# Antibody Fv variants against ribosomal protein bL25

The target was large ribosomal subunit protein bL25 (rplY) from Marinomonas sp.: MSLSINAVARTQEGKGASRRLRNEGLVPAVIYGGETAPVSISFKDNELLKAVGTPGFLTGLVEVTVEGKTEQVLVKALQRHPSTGAVMHMDLQRAQADKAITTRVPLSFINAAQSEGVSKQGGRLTVESKLAEVRCLPANLPEVLTVDVIKGQLDQIFHLSDVILPEGVELVSLLKGEDHDQPIARIGKSKR

Starting Fv (heavy H: and light L: chains each numbered sequentially; target residues take no prefix): VH: QVQLVQSGAEVKKPGASVKLSCKASGYTFTKYYINWVRQAPGKGLEWIARINPNSGKTYYNEKFKGRATLTADKSTSTAYMQLSSLRSEDTAVYFCARDTYYYDSGLYDEYFDYWGQGTTVTVSS VL: DIVMTQSPSSLSASVGDRVTITCKASQDISSYVAWYQQKPGKAPKALIYAASSLQSGVPDRFTGSGSGTDFTLTISSLQPEDFADYFCQQYYDTPYTFGGGTKVEIK

Predicted structure:
Amino acid sequence: MSLSINAVARTQEGKGASRRLRNEGLVPAVIYGGETAPVSISFKDNELLKAVGTPGFLTGLVEVTVEGKTEQVLVKALQRHPSTGAVMHMDLQRAQADKAITTRVPLSFINAAQSEGVSKQGGRLTVESKLAEVRCLPANLPEVLTVDVIKGQLDQIFHLSDVILPEGVELVSLLKGEDHDQPIARIGKSKR
Amino acid sequence: QVQLVQSGAEVKKPGASVKLSCKASGYTFTKYYINWVRQAPGKGLEWIARINPNSGKTYYNEKFKGRATLTADKSTSTAYMQLSSLRSEDTAVYFCARDTYYYDSGLYDEYFDYWGQGTTVTVSS
Amino acid sequence: DIVMTQSPSSLSASVGDRVTITCKASQDISSYVAWYQQKPGKAPKALIYAASSLQSGVPDRFTGSGSGTDFTLTISSLQPEDFADYFCQQYYDTPYTFGGGTKVEIK
């Protein structure tokens, strides 16, 4: 059900220690947040590579086991080697069931081809934002948020307020008021 | 270059009102929010409200709703805050500050990059 | 309201010291944190925004870090002009709220 991965605690920190860990096939990471102090950990490179390739690992809740203790975490930052793409470092935030989290969730725009703007008026959907920042309890974290553009007309602009929100999920930008209802997509004239 | 110049010190009795001004220069006044923040003597900072000078739309800290009123005059590039029903607890230095938010960009942070010099309001019997 | 718990409330330090100030938010606020410096009788001055981005004109001895709930301002080598009050601020949601402040005094 939930994604999981094992990690080991590390006492070696700093730039030199991190380089030595990577040379031994380990990826340094930090778990922070919640009621306890940050914990330095490492993952086996091959296990992390497999996990990162698993859908939902980077965008959802993950169970990390360190010395027999399991914590729910969210991947907040990931550093990759520019030439190899190998994960070099990860930042993980503790998720507590009764505390809201903030993270970015993918947007899915549906029904563009069936809209009048696209099908009858020569328009094309241009996506301007692929992610939206949400606040919710961990149990309410969606994998994706949907924007239904079926009623879209030529020259129409879609905004954050057009996102279909599951119960318990809020858009962070809209917490600040209606003039933060930013554009996320538009139907414009097709390029010829 | 960017400047926010505030009106002078005020001494008021309890129950009175005060209207503070904040004149902006060196930038396009209507493109940035103006926030009001106060600091009681020896205390921390407390956000009061913000105004969009272009639309006149306001957002108030609930603690001040009903007592604080923000306005802006585009022609003079001046923001105003009126605080009514003054009490001794309202004795503070009041700052205006420019918010870095730039509507239509959608990506700018909303911290306070430029502050006025502050206006001291003293409320005493 | 989002509570910003800042520590320490004061510290004594010498020129050249490394100084660390922390803020903890009562909920996840992503990176919507700014740090301000305030000298007596003066308005606050922005140092750091977005938790770690350095404001233009601010010396690089000031660094910010953190995301989510735990944030840190570090002064790598304290200078005479750095003796001041420091405040964190969240701008994630209204009302915008500030930490209680940290007074950095000369030892």
């Amino acid at each position: 059900m939930s994604l999981s991965i094992n990690a080991v605690a590390r006492t070696q920190e700093g730039k030199g220690a991190s380089r030595r860990l990577r040379n031994e096939g380990l990826v340094p990471a930090v778990i922070y947040g919640g009621e306890t102090a940050p914990v330095s950990i490492s993952f086996k490179d091959n296990e992390l590579l497999k996990a990162v390739g698993t859908p939902g690992f980077l965008t959802g809740l993950v169970e990390v086991t360190v010395e027999g203790k399991t914590e729910q975490v969210l991947v907040k930052a990931l550093q990759r080697h520019p030439s190899t793409g190998a994960v070099m470092h990860m930042d993980l935030q503790r998720a507590q069931a009764d505390k809201a989290i903030t993270t970015r969730v993918p947007l899915s725009f549906i029904n563009a081809a069936q809209s009048e703007g696209v099908s009858k008026q020569g328009g094309r959907l241009t996506v301007e934002s692929k992610l939206a920042e949400v606040r919710c309890l961990p149990a309410n974290l969606p994998e994706v948020l949907t924007v239904d553009v079926i009623k879209g007309q030529l020259d129409q602009i879609f905004h954050l307020s057009d996102v279909i929100l599951p119960e318990g999920v809020e858009l962070v930008s809209l917490l600040k008021g209606e003039d933060h209802d930013q554009p996320i997509a538009r139907i414009g004239k097709s390029k010829r | 270059q960017v400047q926010l110049v505030q009106s002078g010190a005020e001494v008021k009795k309890p129950g009175a009102s005060v209207k503070l001004s904040c004149k902006a220069s060196g930038y396009t006044f209507t493109k940035y929010y103006i926030n009001w923040v106060r600091q009681a003597p020896g205390k921390g900072l407390e956000w009061i409200a913000r105004i969009n000078p272009n639309s006149g739309k306001t957002y108030y800290n609930e603690k001040f709703k009903g007592r604080a009123t923000l306005t802006a005059d585009k022609s003079t590039s001046t923001a105003y805050m009126q605080l009514s029903s003054l009490r001794s607890e309202d004795t503070a230095v009041y700052f205006c500050a420019r918010d870095t938010y730039y509507y239509d960009s959608g990506l700018y942070d909303e911290y306070f990059d430029y502050w006025g010099q502050g206006t001291t309001v003293t409320v005493s019997s | 309201d989002i509570v910003m718990t800042q520590s320490p409330s004061s510290l004594s330090a010498s020129v050249g010291d490394r100084v660390t100030i922390t803020c903890k938010a009562s909920q996840d606020i992503s990176s919507y944190v700014a740090w301000y410096q305030q000298k007596p009788g003066k308005a606050p001055k922005a140092l750091i925004y977005a938790a770690s981005s350095l404001q233009s004109g601010v010396p690089d001895r000031f660094t910010g870090s953190g995301s989510g709930t735990d944030f840190t301002l570090t002064i790598s080598s304290l200078q005479p002009e750095d003796f001041a009050d420091y405040f964190c601020q969240q701008y994630y949601d209204t009302p915008y709220t500030f930490g209680g402040g940290t007074k950095v005094e000369i030892k």

All structures and outcomes here came from a structural model, so they are plausible predictions that have not been checked by measurement.

## H:Y33→H + L:D28→T

H:Y33→H + L:D28→T fared as poorly in silico as the starting design, which remained the template, the best design so far. Neither could be placed reliably on the target, leaving no contacts by which to interpret these CDR-H1 and CDR-L1 changes.

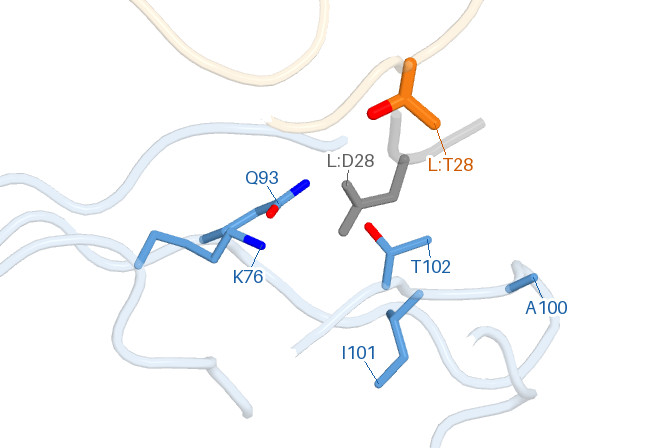
L:D28→T with K76, Q93, I101 and T102, showing the old side chain in gray, the new one in orange and target residues in blue. The close-ups each come from a single predicted structure, whose polar contacts are dashed; some don't hold up in repeat predictions, and the text doesn't count them.

## L:Y91→S + L:D93→N

L:Y91→S + L:D93→N outperformed the template by a wide margin in silico and replaced it. The Fv now had a defined position, with CDR-L3 against the target's helix: the L:S91 backbone hydrogen-bonded to K176, and L:N93 rested on L175. Removing a bulky ring may have let the loop approach, although this variant could not separate the two changes.

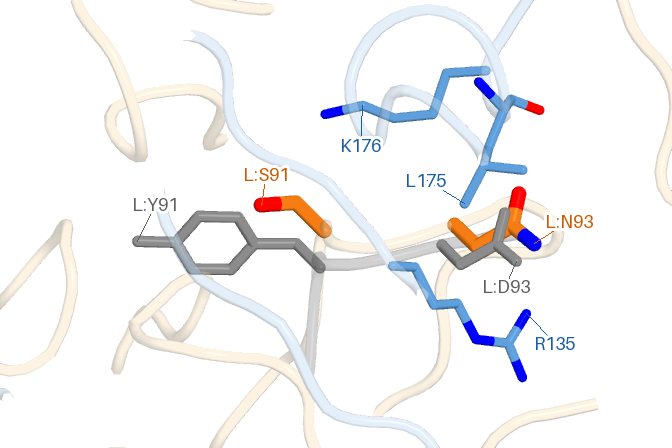
L:Y91→S + L:D93→N with target R135, L175 and K176.

## H:N52→K + H:Y103→S

With H:N52→K + H:Y103→S, the design roughly matched the template and was not kept. In CDR-H3, H:Y103 had hydrogen-bonded to H159 and lain against P183, whereas serine only grazed Q182 and P183. Neither residue at H:52 in CDR-H2 made lasting contact, and H:K57 lost its salt bridge to E178. The contacts did not explain why these losses cost so little.

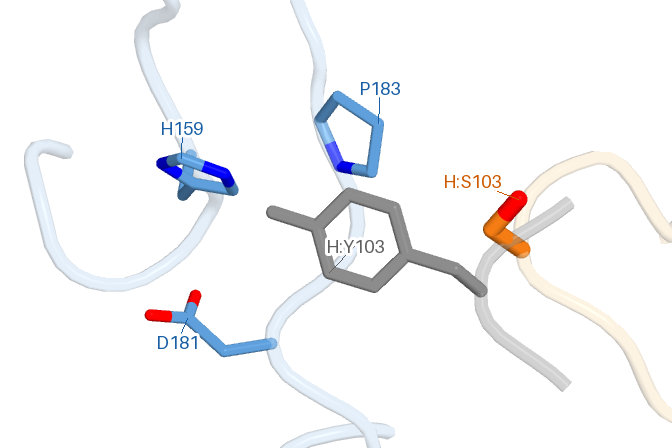
H:Y103→S with target H159, D181 and P183.

## H:K31→S + L:K24→R + L:N93→D

H:K31→S + L:K24→R + L:N93→D made little computed difference, so the template stayed. The first two positions had no stable target contact, and aspartate at L:93 leaned on L175 as asparagine had. Since restoring the aspartate did no apparent harm, L:Y91→S was probably the main source of the earlier gain.

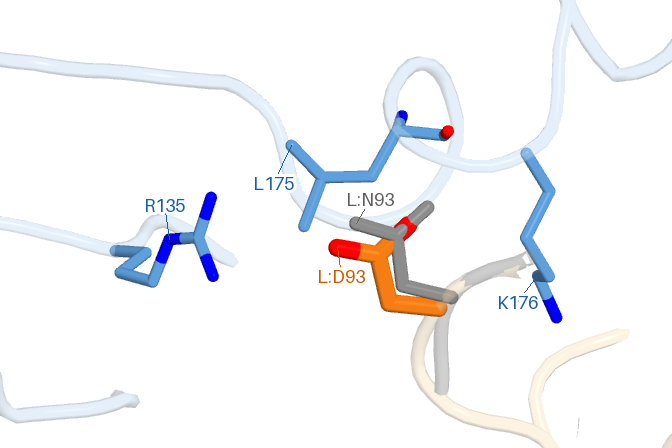
L:N93→D with target R135, L175 and K176.

## H:Y101→L + H:Y103→I + L:N93→D

The variant H:Y101→L + H:Y103→I + L:N93→D underperformed in silico and was dropped. Leucine at H:101 kept the tyrosine's packing against H180 but not Q182, while isoleucine at H:103 gave up H159 and P183. L:D93 gained a salt bridge to R135, but H:Y33 and L:D28 lost hydrogen bonds to the D179 backbone and Q93, respectively. Aliphatic side chains lack tyrosine's flat face and hydroxyl, and replacing both rings together may have loosened CDR-H3's fit.

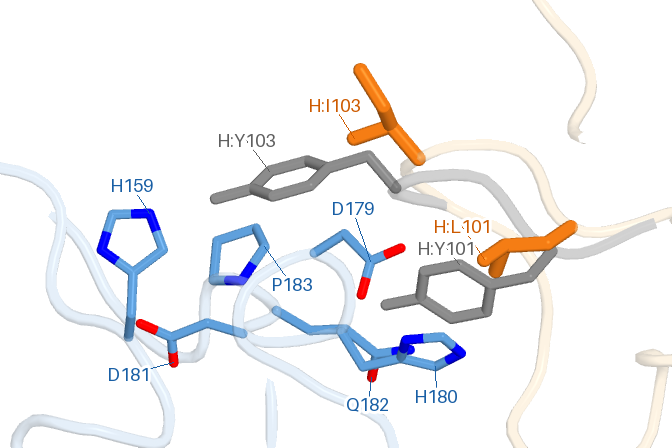
H:Y101→L + H:Y103→I with target H159 and D179 through P183.

## H:D109→P + L:N93→D + L:T94→Y

Combining H:D109→P + L:N93→D + L:T94→Y outperformed the template in silico, and all three were carried forward. In CDR-L3, tyrosine packed against K176, which threonine had only brushed, and L:D93 stayed on L175. L:D28 gained a salt bridge to K76, though some heavy-chain contacts disappeared. H:109 had no lasting contact either way, but proline may have stiffened CDR-H3. No single change could be credited.

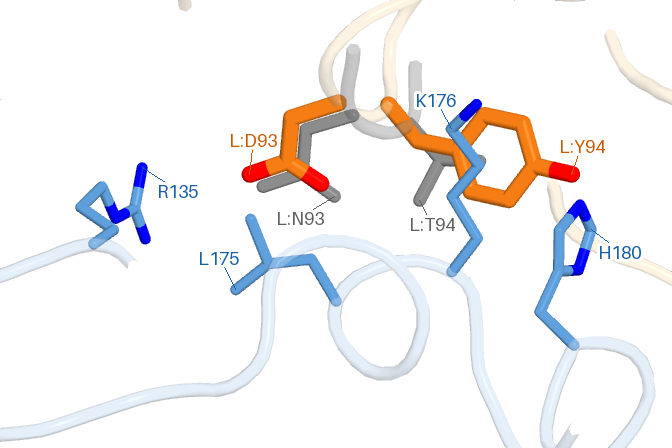
L:N93→D + L:T94→Y with target R135, L175, K176 and H180.

## L:Y94→Q

On its own, L:Y94→Q performed about level with the template and was not adopted. Glutamine lay against K176 as tyrosine had, suggesting that this contact did not require an aromatic ring.

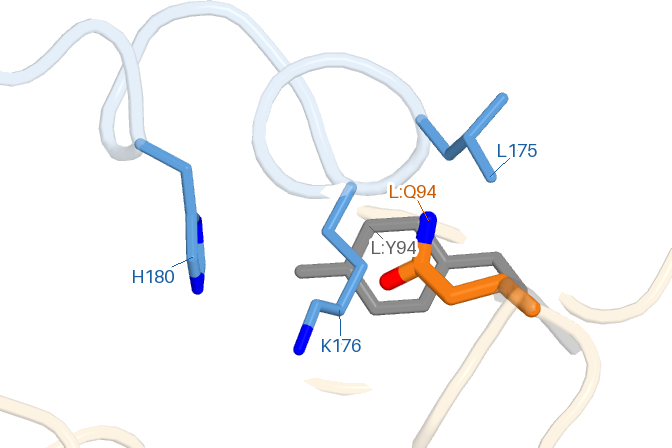
L:Y94→Q with target L175, K176 and H180.

## H:Y101→W + H:Y102→T

H:Y101→W + H:Y102→T essentially tied with the template, which was retained. Tryptophan still covered H180 but lost the tyrosine's hydrogen bond to the D179 backbone, and H:102 did not engage the target before or after. New packing elsewhere, including H:Y103 on Q182, may have offset the loss of contacts between H:Y33 and D179.

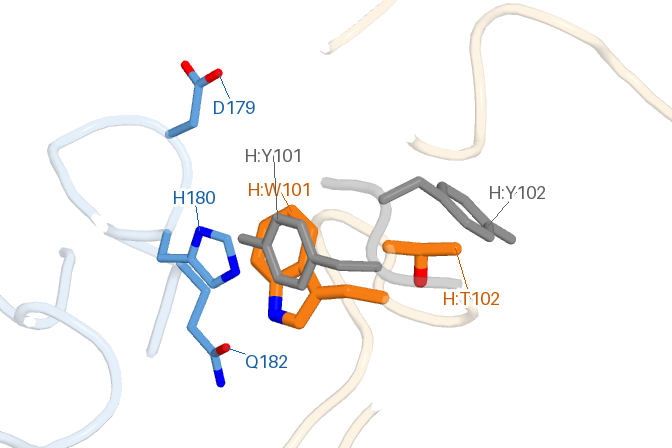
H:Y101→W + H:Y102→T with target D179, H180 and Q182.

## H:S105→P + L:S31→N

No clear advantage came from H:S105→P + L:S31→N, and the pair was set aside. Proline gave CDR-H3 a nonpolar contact with P183 that serine had lacked, while L:31 remained without a stable partner. L:Y96 gained a hydrogen bond to K176, but H:R50 lost its bond to that residue's backbone and L:D28 its salt bridge to K76, so gains and losses may have cancelled.

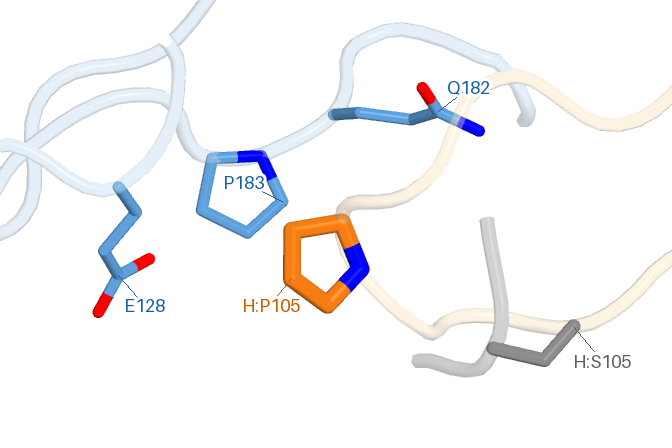
H:S105→P with target E128, Q182 and P183, the old binder superimposed on the new pose.

## H:Y101→W + H:Y102→T + L:Y94→T

H:Y101→W + H:Y102→T + L:Y94→T was on a par with the template and did not replace it. Tryptophan spread over D179 and H180 without the tyrosine's hydrogen bond, H:T102 found no partner, and the shorter L:T94 scarcely reached K176. H:Y59 picked up contacts with G177 and E178, perhaps compensating for the salt bridges lost by H:K57 and L:D28.

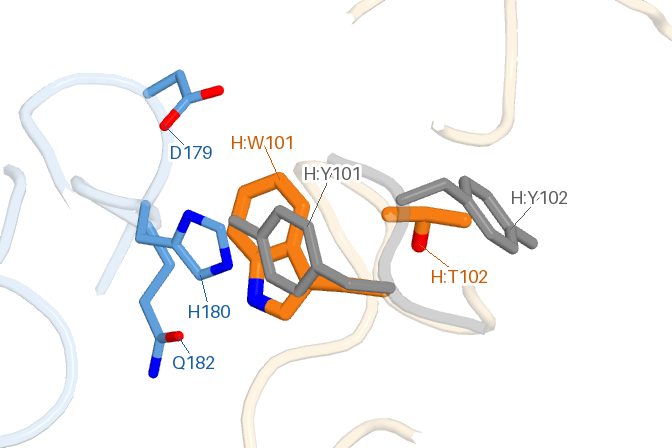
H:Y101→W + H:Y102→T alongside target D179, H180 and Q182.

## H:Y101→W + H:L107→G + L:D93→E

In silico, H:Y101→W + H:L107→G + L:D93→E outperformed the template and took its place. Tryptophan packed against D179 and H180, hydrogen-bonding to H180 instead of the D179 backbone. H:G107 bonded through its backbone to Q182, where leucine had made no lasting contact. L:E93 traded packing on L175 for a salt bridge to R135, plausibly helped by glutamate's reach. Tryptophan had already appeared in neutral variants, so its companions may have mattered, though none was tested alone.

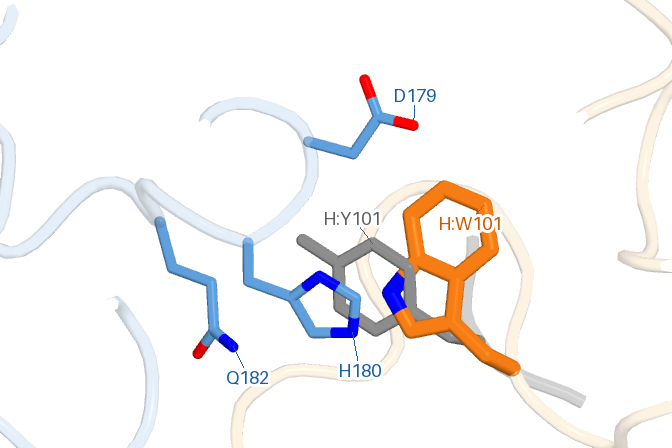
H:Y101→W with target D179, H180 and Q182.

## L:D28→V + L:Y94→Q + L:Y96→E

L:D28→V + L:Y94→Q + L:Y96→E underperformed severely in silico and was discarded. The model no longer settled on a binding position. In the template, L:D28 had formed a salt bridge with K76, hydrogen-bonded to Q93 and T102, and packed against I101 and T102; valine's side chain could supply none of the polar interactions. Both tyrosines had rested on K176. Because L:Y94→Q had been tolerated earlier, the other two changes were the likelier causes.

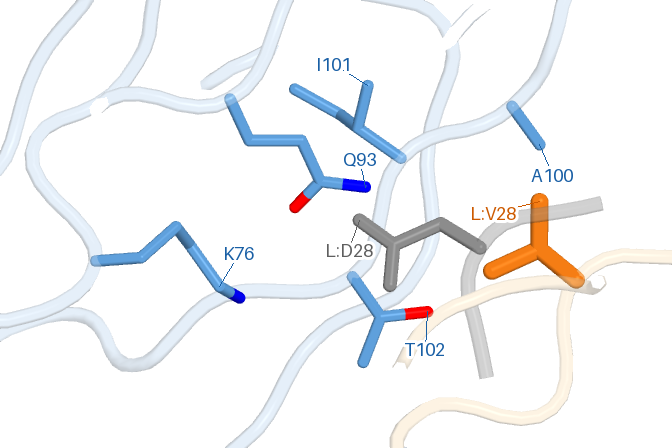
L:D28→V with target K76, Q93, I101 and T102.

## H:N52→K + H:W101→N + L:Y94→D

The template far outperformed H:N52→K + H:W101→N + L:Y94→D in silico and was kept. The variant had no reliable placement, so only the former contacts offered clues: H:N52 had hydrogen-bonded to D179, H:W101 had covered D179 and H180, and L:Y94 had lain on K176. Losing the broad indole surface was a plausible cause, and lysine at H:52 had been tolerated in an earlier setting, but the effects could not be separated.

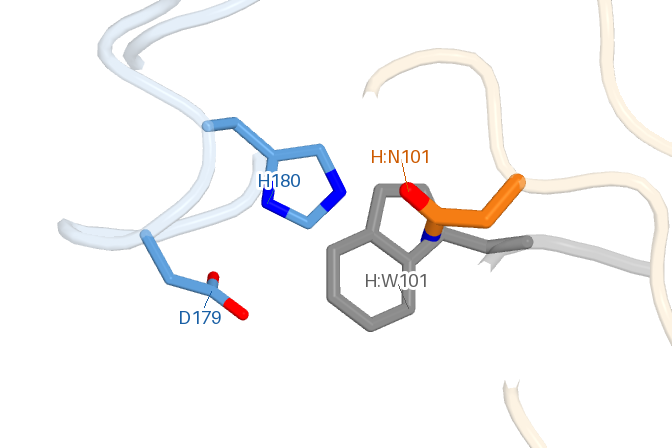
H:W101→N with target D179 and H180.

## H:Y102→T + H:G106→S + L:S31→D + L:Y94→T

Together, H:Y102→T + H:G106→S + L:S31→D + L:Y94→T outperformed in silico and became the template. L:T94 kept the packing against K176 and added hydrogen bonding to the L175 backbone. H:106 still only skimmed Q182, and H:102 and L:31 made no stable contact. Elsewhere, H:Y33 gained contacts with D179 as H:N52 and H:W101 lost theirs. Threonine at L:94 had not bonded this way in earlier variants, so its fit probably depended on the surrounding residues.

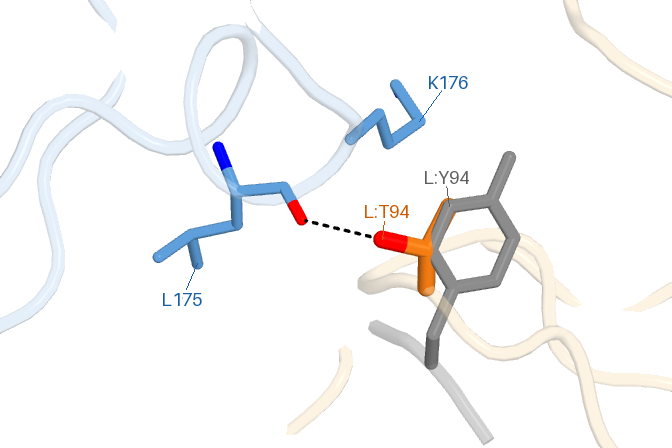
L:Y94→T with target L175 and K176.

## H:D104→E + H:S105→P + H:Y108→F + L:D31→N

H:D104→E + H:S105→P + H:Y108→F + L:D31→N slightly outperformed the template in silico and was carried forward. H:E104 made a new backbone hydrogen bond to Q182, and H:P105 sat against P183, where serine had merely brushed Q182. H:108 and L:31 remained unengaged, and H:Y103 lost a hydrogen bond to the D181 backbone. The small gain may have reflected a better CDR-H3 shape, since the glutamate bonded through its main chain.

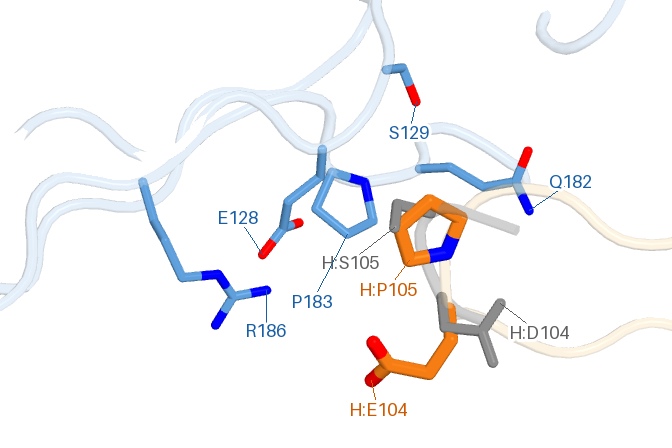
H:D104→E + H:S105→P with target E128, S129, Q182, P183 and R186.

## H:I34→M + H:N35→H

Performance was about unchanged with H:I34→M + H:N35→H, and neither change was kept. These CDR-H1 positions had no lasting target contact in either form. Indirect shifts may have balanced out: H:E110 lost its salt bridge to K176 and packed against H180 instead, while L:Y32 gained contact with K176.

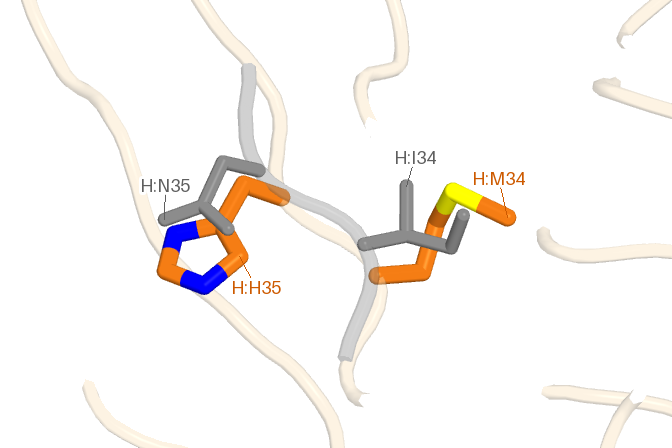
H:I34→M + H:N35→H, with no target residue near enough to be drawn.

## L:Y92→M

The single change L:Y92→M underperformed in silico, so the tyrosine stayed. Methionine packed against the same residues, T102, R135, V172 and L175, but lost the hydrogen bond to T102. Nearby, L:Q27 lost its bond to R135, and L:D28 its packing on I101 and backbone bond to T102. The rigid ring and hydroxyl probably helped seat both CDR-L3 and CDR-L1 in a way that a flexible hydrophobic chain could not.

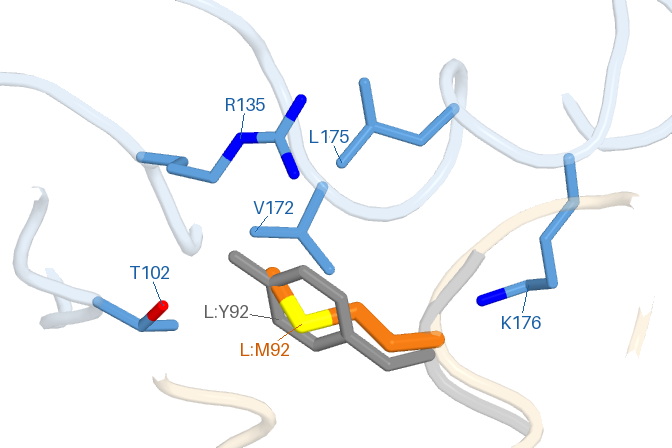
L:Y92→M with target T102, R135, V172, L175 and K176.

## H:S55→T + H:F108→Y

H:S55→T + H:F108→Y came out roughly even with the template and was not adopted. Neither the CDR-H2 nor the CDR-H3 position held a target contact before or after. H:E104 lost its backbone hydrogen bond to Q182, suggesting that this bond was dispensable.

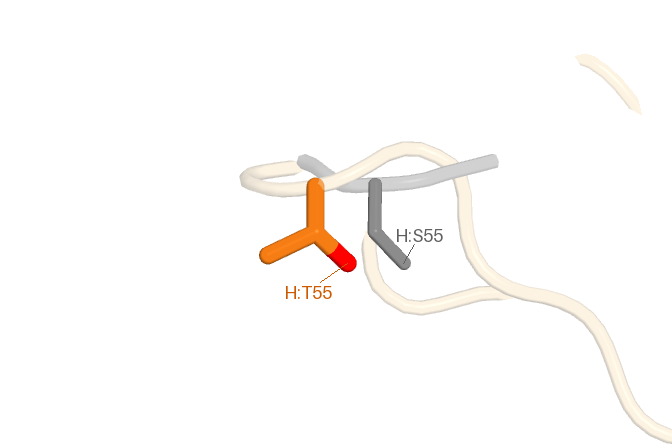
H:S55→T, with no target residue near enough to be drawn.

## The final design

The best design was the template established by H:D104→E + H:S105→P + H:Y108→F + L:D31→N: VH: QVQLVQSGAEVKKPGASVKLSCKASGYTFTKYYINWVRQAPGKGLEWIARINPNSGKTYYNEKFKGRATLTADKSTSTAYMQLSSLRSEDTAVYFCARDTWTYEPSGFPEYFDYWGQGTTVTVSS VL: DIVMTQSPSSLSASVGDRVTITCKASQDISNYVAWYQQKPGKAPKALIYAASSLQSGVPDRFTGSGSGTDFTLTISSLQPEDFADYFCQQSYETPYTFGGGTKVEIK

It far outperformed the start in silico, with a confidently predicted interface. Its heavy chain carried H:Y101→W + H:Y102→T + H:D104→E + H:S105→P + H:G106→S + H:L107→G + H:Y108→F + H:D109→P, and its light chain L:S31→N + L:Y91→S + L:D93→E.

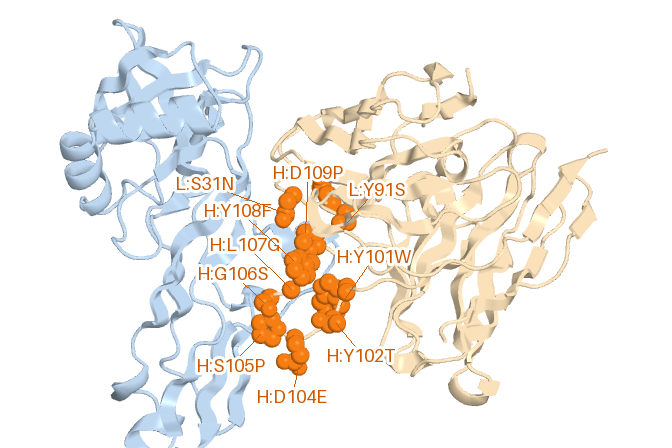
The final complex, with the target pale blue, the binder pale orange and side chains that differ from the start as orange spheres.

## What the predictions favored

Along the target's strands, the predictions favored polar and aromatic light-chain residues: aspartate at L:28 for Q93 and T102, L:S30 and L:Y32 for E133, and glutamate at L:93 for R135. Tyrosine at L:92, spanning strands and helix, had the most direct support. At the helix, the favored arrangement had a small serine at L:91, L:T94 bonded to the L175 backbone, and L:Y96 and acidic H:E110 against K176. L:94 also accepted tyrosine or glutamine.

The heavy chain held the loop from G177 to P183. Basic H:K57 and H:R50 paired with E178 and D179, aromatic H:Y33 and H:W101 covered D179 and H180, CDR-H3 backbone groups bonded to Q182, and H:Y103 and H:P105 met P183.

The predictions argued against methionine at L:92. Less certainly, because these changes came in groups, they also argued against a nonaromatic residue at H:101, valine at L:28, and acidic residues at L:94 or L:96, despite the positive charge of neighboring K176.